The target is 2-amino-4-hydroxy-6-hydroxymethyldihydropteridine diphosphokinase from Chloroflexota.

Target sequence: MIMSEIFLSLGSNIIKKEFWIKKAICNLSSFCKIDTISSFYYTAPEGFSNQPWFCNIVCRGMTQYNPFELLLKIKEIENTIGFKRPFINGPRTIDIDILFYESLQLSVPGLVIPHPNLDSRIFVLEPLLEVAPNFIHPTLKKSVLEISKLFKQSRVDKIRVDKRVYT

Starting minibinder sequence: MKIEVRDAPKLLRRLEKKVGKGNYQEVAKELEKVDLEALEEVYEIAKERGYSNPLLAIIKFALRVKRKRQ

Modelled complex:
């Protein structure tokens, strides 16, 4: 059986966001071997918005499933955890994104790997840096550490990030 | 693109081989070209004849994308 290395980003910005992230990890563990989980990272929504802070983690694991099987299972988790949406454009209880699937480069409507925005989002880069600083982005040909340094050099303003150890 | 029911097994066997080789991009792009109605029939045929779970997942994914456009 062939196992493939994956990196996933999980995020929530609703009440009990840490609980929902842990619930999602528990569900993922039923079909992935999760071996590394970052600290919780908290980021303010775009400056001084009144929106709740996001909580994000990145995890590393191994899966026997192809990227499409994995995505479909992930979507099932998001639907199961989030089936009590309050209204309309209400925030999701949990967002789970595939960051990397081995060194695969895949781009079709609805599934892009590596995730197209990971190199511009501090709430992905910081937890990813904690988990896999030396991982080589297959498109950019740079390590996560190098990408993080370039991101920090390009910033005009300071983005506040708080973190708390995953427990 | 329309696909007649009689042509579905030939398409499915070819896609099955590509999935087995890890050619996911190519398979997904071929399925994107298939009309929703035809793809629904291809999916039912694939289930009925017991094609692999990796292939069924890509077809199911393509159906989800097309159904959202409706």
């Amino acid at each position: 059986m062939i196992m493939s290395e994956i990196f996933l980003s999980l995020g929530s910005n609703i009440i009990k966001k840490e609980f929902w992230i842990k619930k999602a990890i528990c569900n993922l563990s039923s079909f992935c071997k999760i071996d590394t989980i970052s600290s919780f990272y908290y980021t303010a929504p775009e400056g001084f918005s009144n929106q709740p802070w996001f909580c994000n983690i990145v995890c590393r694991g191994m899966t026997q499933y192809n990227p499409f099987e994995l995505l479909l299972k992930i979507k099932e988790i998001e639907n199961t955890i989030g089936f009590k949406r309050p209204f309309i454009n209400g925030p999701r209880t949990i967002d789970i994104d595939i960051l990397f699937y081995e060194s695969l480069q895949l781009s079709v409507p609805g599934l892009v790997i590596p995730h197209p925005n990971l190199d511009s989002r501090i709430f992905v880069l910081e937890p990813l840096l904690e988990v896999a600083p030396n991982f080589i982005h297959p498109t950019l040909k740079k390590s996560v550490l190098e990408i993080s340094k370039l991101f920090k050099q390009s910033r005009v303003d300071k983005i506040r990030v708080d973190k708390r150890v995953y427990t | 693109m329309k696909i007649e029911v009689r042509d579905a097994p030939k398409l499915l066997r070819r896609l099955e081989k590509k999935v087995g080789k890890g050619n996911y991009q190519e398979v997904a792009k071929e399925l994107e070209k298939v009309d929703l109605e035809a793809l629904e029939e291809v999916y039912e045929i694939a289930k009925e004849r017991g094609y692999s779970n990796p292939l069924l997942a890509i077809i199911k994914f393509a159906l989800r994308v097309k159904r959202k456009r409706q």

Nothing here has been measured in the lab: the structures and all effects on binding are a model's predictions.

## Step 1: I58->W

Binder I58, in helix 4, rests against target F68 and is replaced with tryptophan. The variant comes out behind the starting design in the prediction. It cannot be placed on the target with confidence, so its new contacts are unknown. The indole ring is probably too large for the space isoleucine fills beside F68. The starting design remains the current lead.

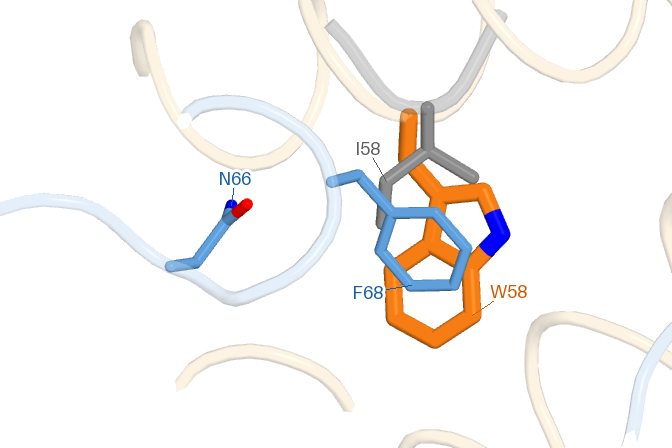
Binder edit I58->W near target N66 and F68, with the old side chain in gray, the new one in orange and target residues in blue. Only one of the repeated predictions is pictured each time, with dashes for its possible hydrogen bonds; the text counts only contacts that most of the models share.

## Step 2: K29->R

Arginine replaces binder K29, a helix 2 residue that only grazes target S107. Predicted binding is about the same, and the edit is not kept. R29 brushes target S107 and V108 without settling against either, which suggests that trading one long, positive side chain for another matters little at this edge of the interface.

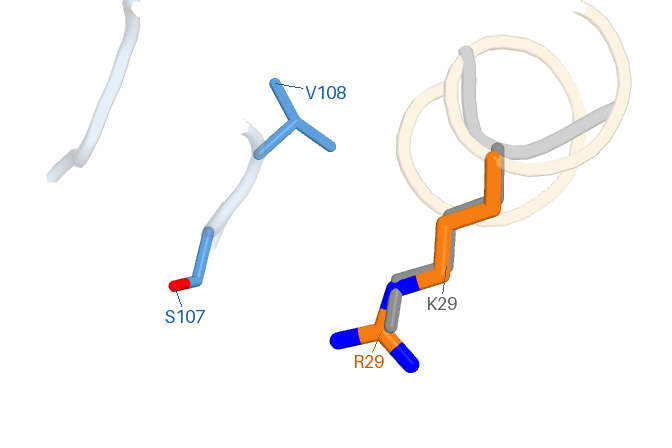
Binder edit K29->R beside target S107 and V108.

## Step 3: P54->D

In helix 4, binder P54 leans on target E69 while its backbone forms a hydrogen bond to target N66. The edit makes it aspartate. The variant comes out level with the current lead, which stays in place. D54 keeps the backbone bond and adds another hydrogen bond to N66, but gives up the packing against E69. The two changes may roughly cancel.

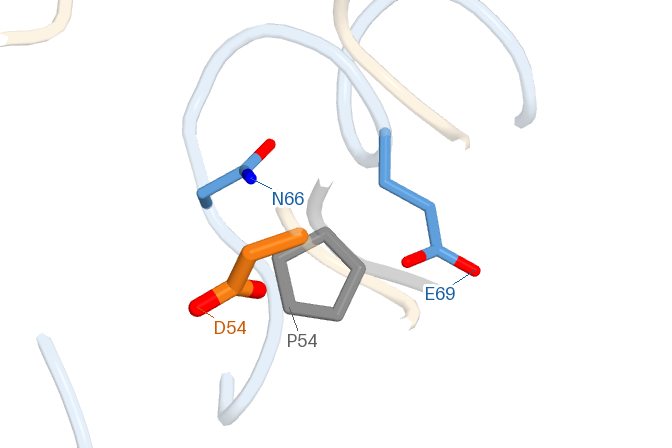
Binder edit P54->D with target N66 and E69.

## Step 4: R64->H

Binder R64, further along helix 4, makes glancing contact with target L72 and K75 and is changed to histidine. The result is a predicted loss, so arginine stays. No reliable bound arrangement emerges to explain it. One possibility is that a short, polar ring is a poor substitute for the flexible hydrocarbon stem that arginine can extend toward L72.

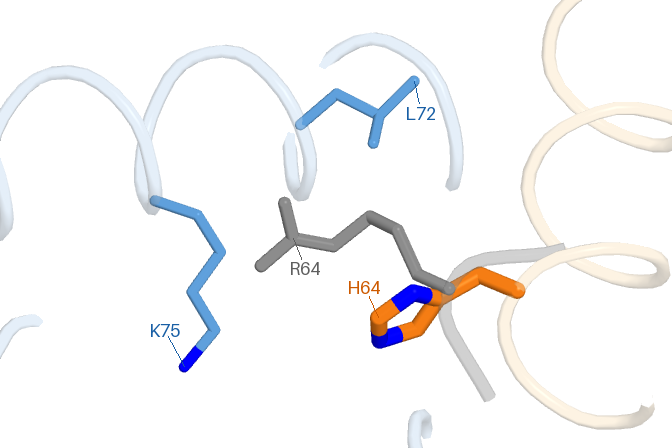
Binder edit R64->H near target L72 and K75.

## Step 5: Q25->W

Binder Q25, in helix 2, lies against the target strand at L106 and S107 and hydrogen-bonds to the S107 backbone. With tryptophan in its place, the design is predicted to bind more weakly, and the edit is dropped. The variant's position on the target is uncertain. A bulky, rigid ring probably cannot reproduce the way glutamine's slim amide meets the strand backbone.

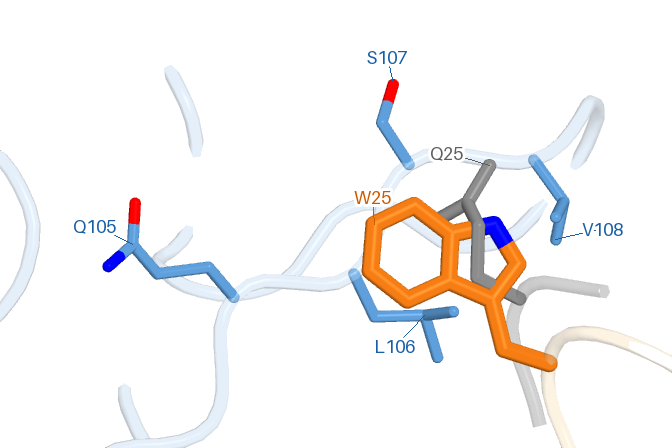
Binder edit Q25->W alongside target Q105, L106, S107 and V108.

## Step 6: A28->K

Lysine replaces binder A28, whose methyl group projects from helix 2 onto target V108. This is computed to be strongly unfavorable, and the current lead is unchanged. The model finds no convincing way to seat the variant. Alanine likely lets the helix approach a nonpolar surface closely, leaving little room for a long side chain and little water for its charge.

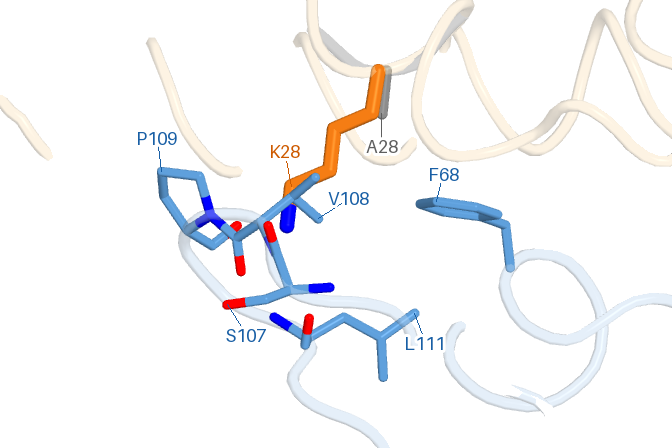
Binder edit A28->K, overlaid on the earlier design's pose, with target F68, S107, V108, P109 and L111.

## Step 7: A57->L

Binder A57, in helix 4, sits against target F68 and E69 and becomes leucine. The variant falls far behind in the prediction and is set aside. It has no dependable bound structure. Since both side chains are nonpolar, size is the likely problem: leucine may hold the helix away from the target.

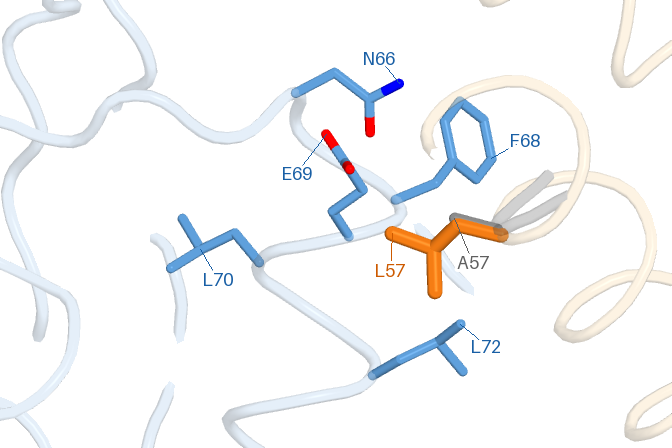
Binder edit A57->L, overlaid on the earlier design's pose, with target N66, F68, E69, L70 and L72.

## Step 8: K60->P

Proline is substituted for binder K60, which lies within helix 4 and contacts target L72. A large predicted loss follows, and lysine is retained. The modelled complex is too uncertain to read contacts from. Proline lacks the backbone NH that a helix needs for its hydrogen bonding, so it may distort helix 4 as well as remove the reach to L72.

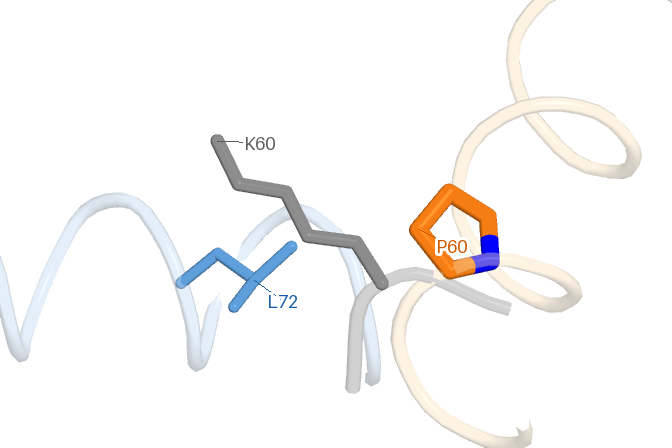
Binder edit K60->P next to target L72.

## Step 9: R64->M

Binder R64, in light contact with target L72 and K75, is changed to methionine. The design is predicted to bind much more tightly and becomes the current lead. M64 only skims L72, so direct contacts do not account for the size of the gain. Removing a positive charge near target K75 may help, but histidine is also mostly neutral and fares worse than arginine. The position more plausibly favors a side chain that is flexible and nonpolar as well as uncharged.

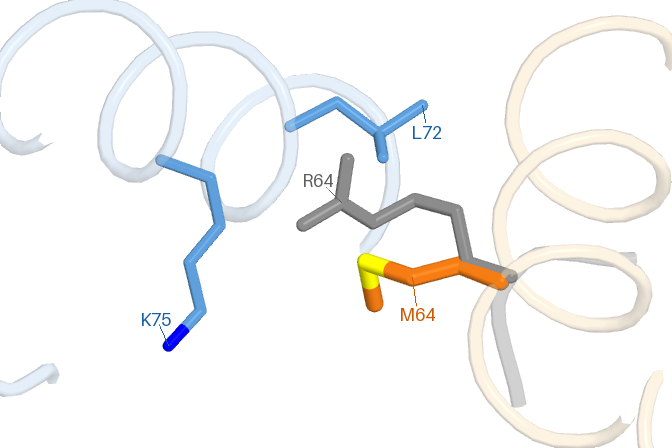
Binder edit R64->M near target L72 and K75.

## Step 10: Y51->F

Binder Y51 lies in a loop and has no persistent contact with the target. Changing it to phenylalanine removes its hydroxyl group. This brings a predicted gain, and the edit joins R64->M in the current lead. F51 does not engage the target either, but binder Y24 now also rests against target L104. The effect is probably indirect, perhaps a shift in the binder's own packing, though the contacts do not establish how.

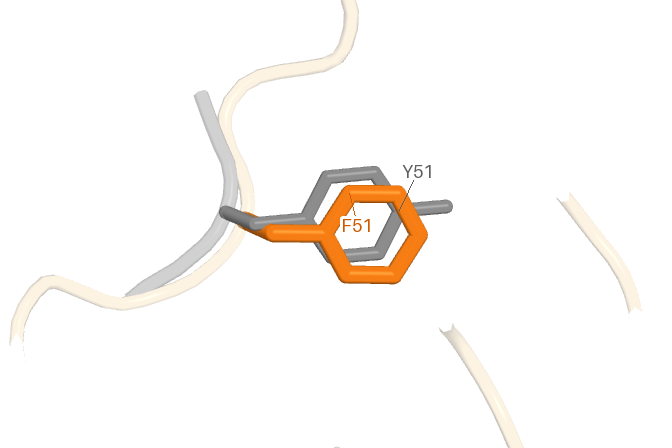
Binder edit Y51->F, with no target residue near enough to be shown.

## Step 11: V65->T

Binder V65, in helix 4, sits against target P109 and is exchanged for threonine, which is similar in shape but more polar. The prediction is essentially unchanged, and the current lead keeps valine. T65 only grazes P109, and binder E32 loses its own packing against that proline. These contacts therefore seem able to loosen at little cost.

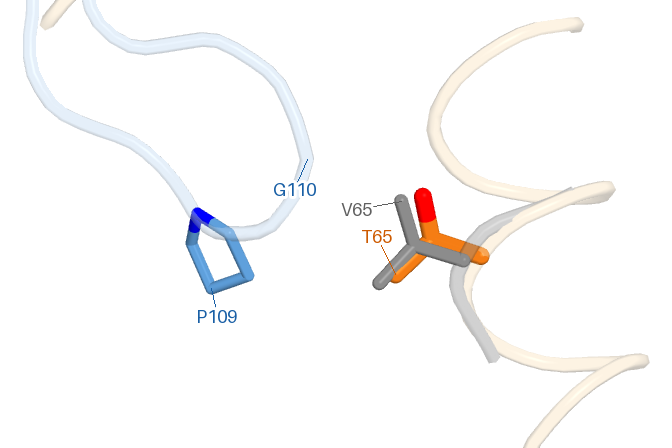
Binder edit V65->T beside target P109 and G110.

## Step 12: P54->N

Asparagine replaces binder P54, which contacts target E69 in the current lead. The variant is predicted to bind far more weakly and is discarded, with no trustworthy placement on the target. Losing proline's rigidity cannot be the whole reason, because aspartate is tolerated in step 3. Aspartate's negative charge may suit the start of a helix better than a neutral amide does, but the two edits are made on different leads, so the cause remains open.

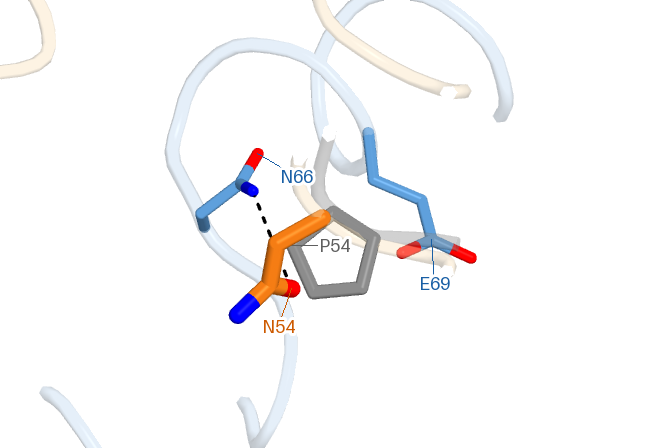
Binder edit P54->N with target N66 and E69.

## Step 13: Q25->R

Binder Q25, still lying on target L106 and S107 and bonded to the S107 backbone, becomes arginine. The edit is computed to be highly unfavorable and is not carried forward. R25 keeps the contact with L106 but loses both the packing and the hydrogen bond at S107, and binder Y24 comes away from target L104. Together with the tryptophan result, this suggests that donating a hydrogen bond is useful here only with the length and geometry to meet the strand.

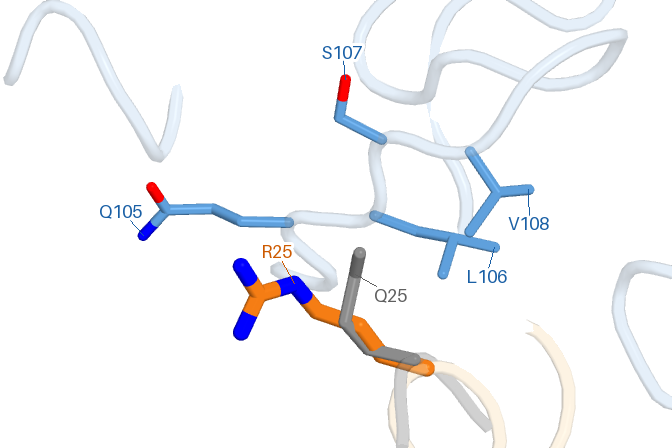
Binder edit Q25->R alongside target Q105, L106, S107 and V108.

## Step 14: G22->R

Binder G22, in the loop before helix 2, makes no lasting contact with the target and is replaced with arginine. The variant comes out ahead in the prediction and takes over as the current lead. R22 forms a salt bridge with target E102. The gain likely comes from extending the interface to an acidic residue that glycine cannot reach, while leaving the existing contacts intact.

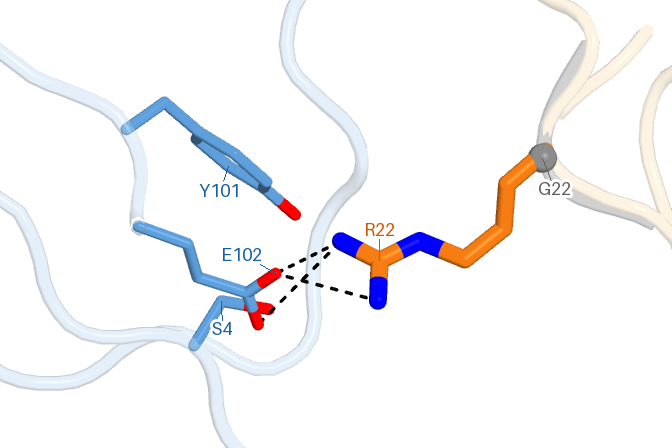
Binder edit G22->R near target S4, Y101 and E102.

## Step 15: A57->L

Binder A57, against target F68 and E69, is changed to leucine in a design that now carries R22, F51 and M64. The predicted loss is again large, and alanine stays. L57 touches E69 but no longer F68. Binder M64 gains packing against target L72, but binder K60 loses it, binder E32 leaves target P109, and the backbone bond from binder P54 to target N66 disappears. Such scattered changes fit a larger side chain levering the binder out of position.

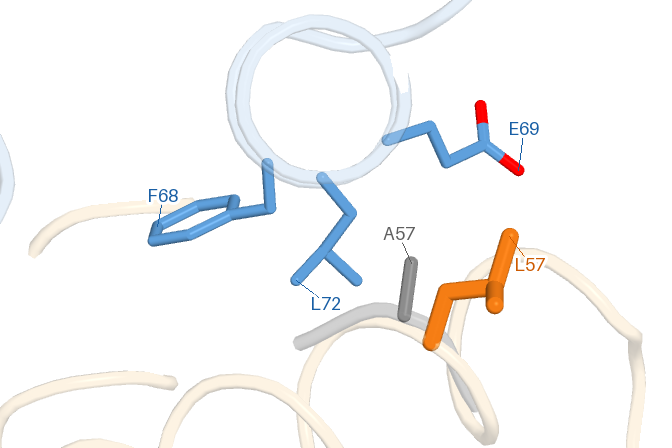
Binder edit A57->L with target F68, E69 and L72.

## Step 16: A28->E

Glutamate replaces binder A28, which in the current lead touches both target F68 and V108. The variant comes out far behind in the prediction and is not adopted. E28 contacts only V108. Binder F61 shifts from target V108 to P109 and binder M64 settles against target L72, while binder Y24 and E32 lose target N66 and P109, respectively. Since lysine also does badly here, the likely trouble is added bulk, or a charge of either sign, in a tight nonpolar site.

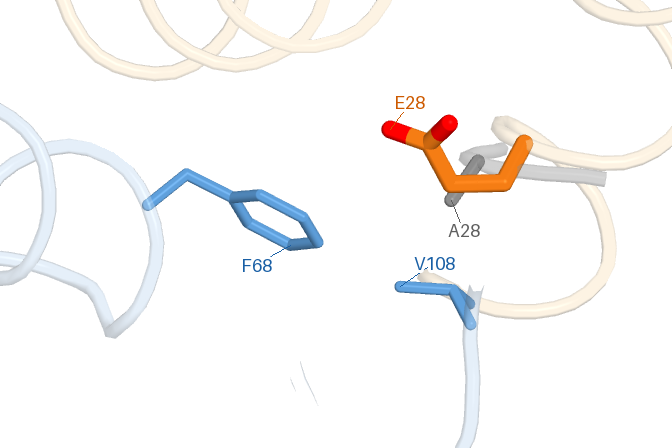
Binder edit A28->E beside target F68 and V108.

## The resulting design

The best design overall is the lead from step 14, which carries G22->R, Y51->F and R64->M. It is predicted to bind much more tightly than the starting design, and its interface is modelled with confidence.

Final sequence: MKIEVRDAPKLLRRLEKKVGKRNYQEVAKELEKVDLEALEEVYEIAKERGFSNPLLAIIKFALMVKRKRQ

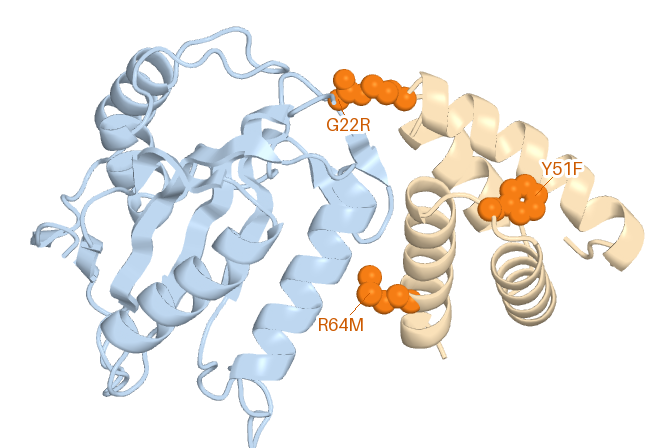
The whole final complex, with the target in pale blue, the binder in pale orange and side chains that differ from the start as orange spheres.

## What this target wants from a binder

The predictions favor close packing of binder helices 2 and 4 around target F68 and the neighboring stretch from L104 to L111. Binder Y24, A28, A57, I58 and F61 all meet F68. The aromatic rings cover broad surfaces, with Y24 also reaching target N66, P67 and L104, and F61 reaching target L71, V108, G110 and L111, although no edit tests either ring. Around them, alanine is favored at binder positions 28 and 57, isoleucine at 58, and glutamine at 25, where it bonds to the target S107 backbone.

Outside this center, the predictions favor flexible, nonpolar methionine at binder position 64, which lies against target K75 in the final complex, and arginine at 22 to pair with target E102. Phenylalanine at binder position 51 appears to help indirectly, while positions 29 and 65 tolerate the conservative edits tried. Binder K68 remains close to the like charge of target K75, with an untested effect.

On the binder, the predictions argue against long, charged side chains at 28, added bulk at 57 or 58, tryptophan or arginine at 25, histidine at 64, and proline within the helix at 60. At position 54, they accept proline or, in the starting design, aspartate, but strongly disfavor asparagine.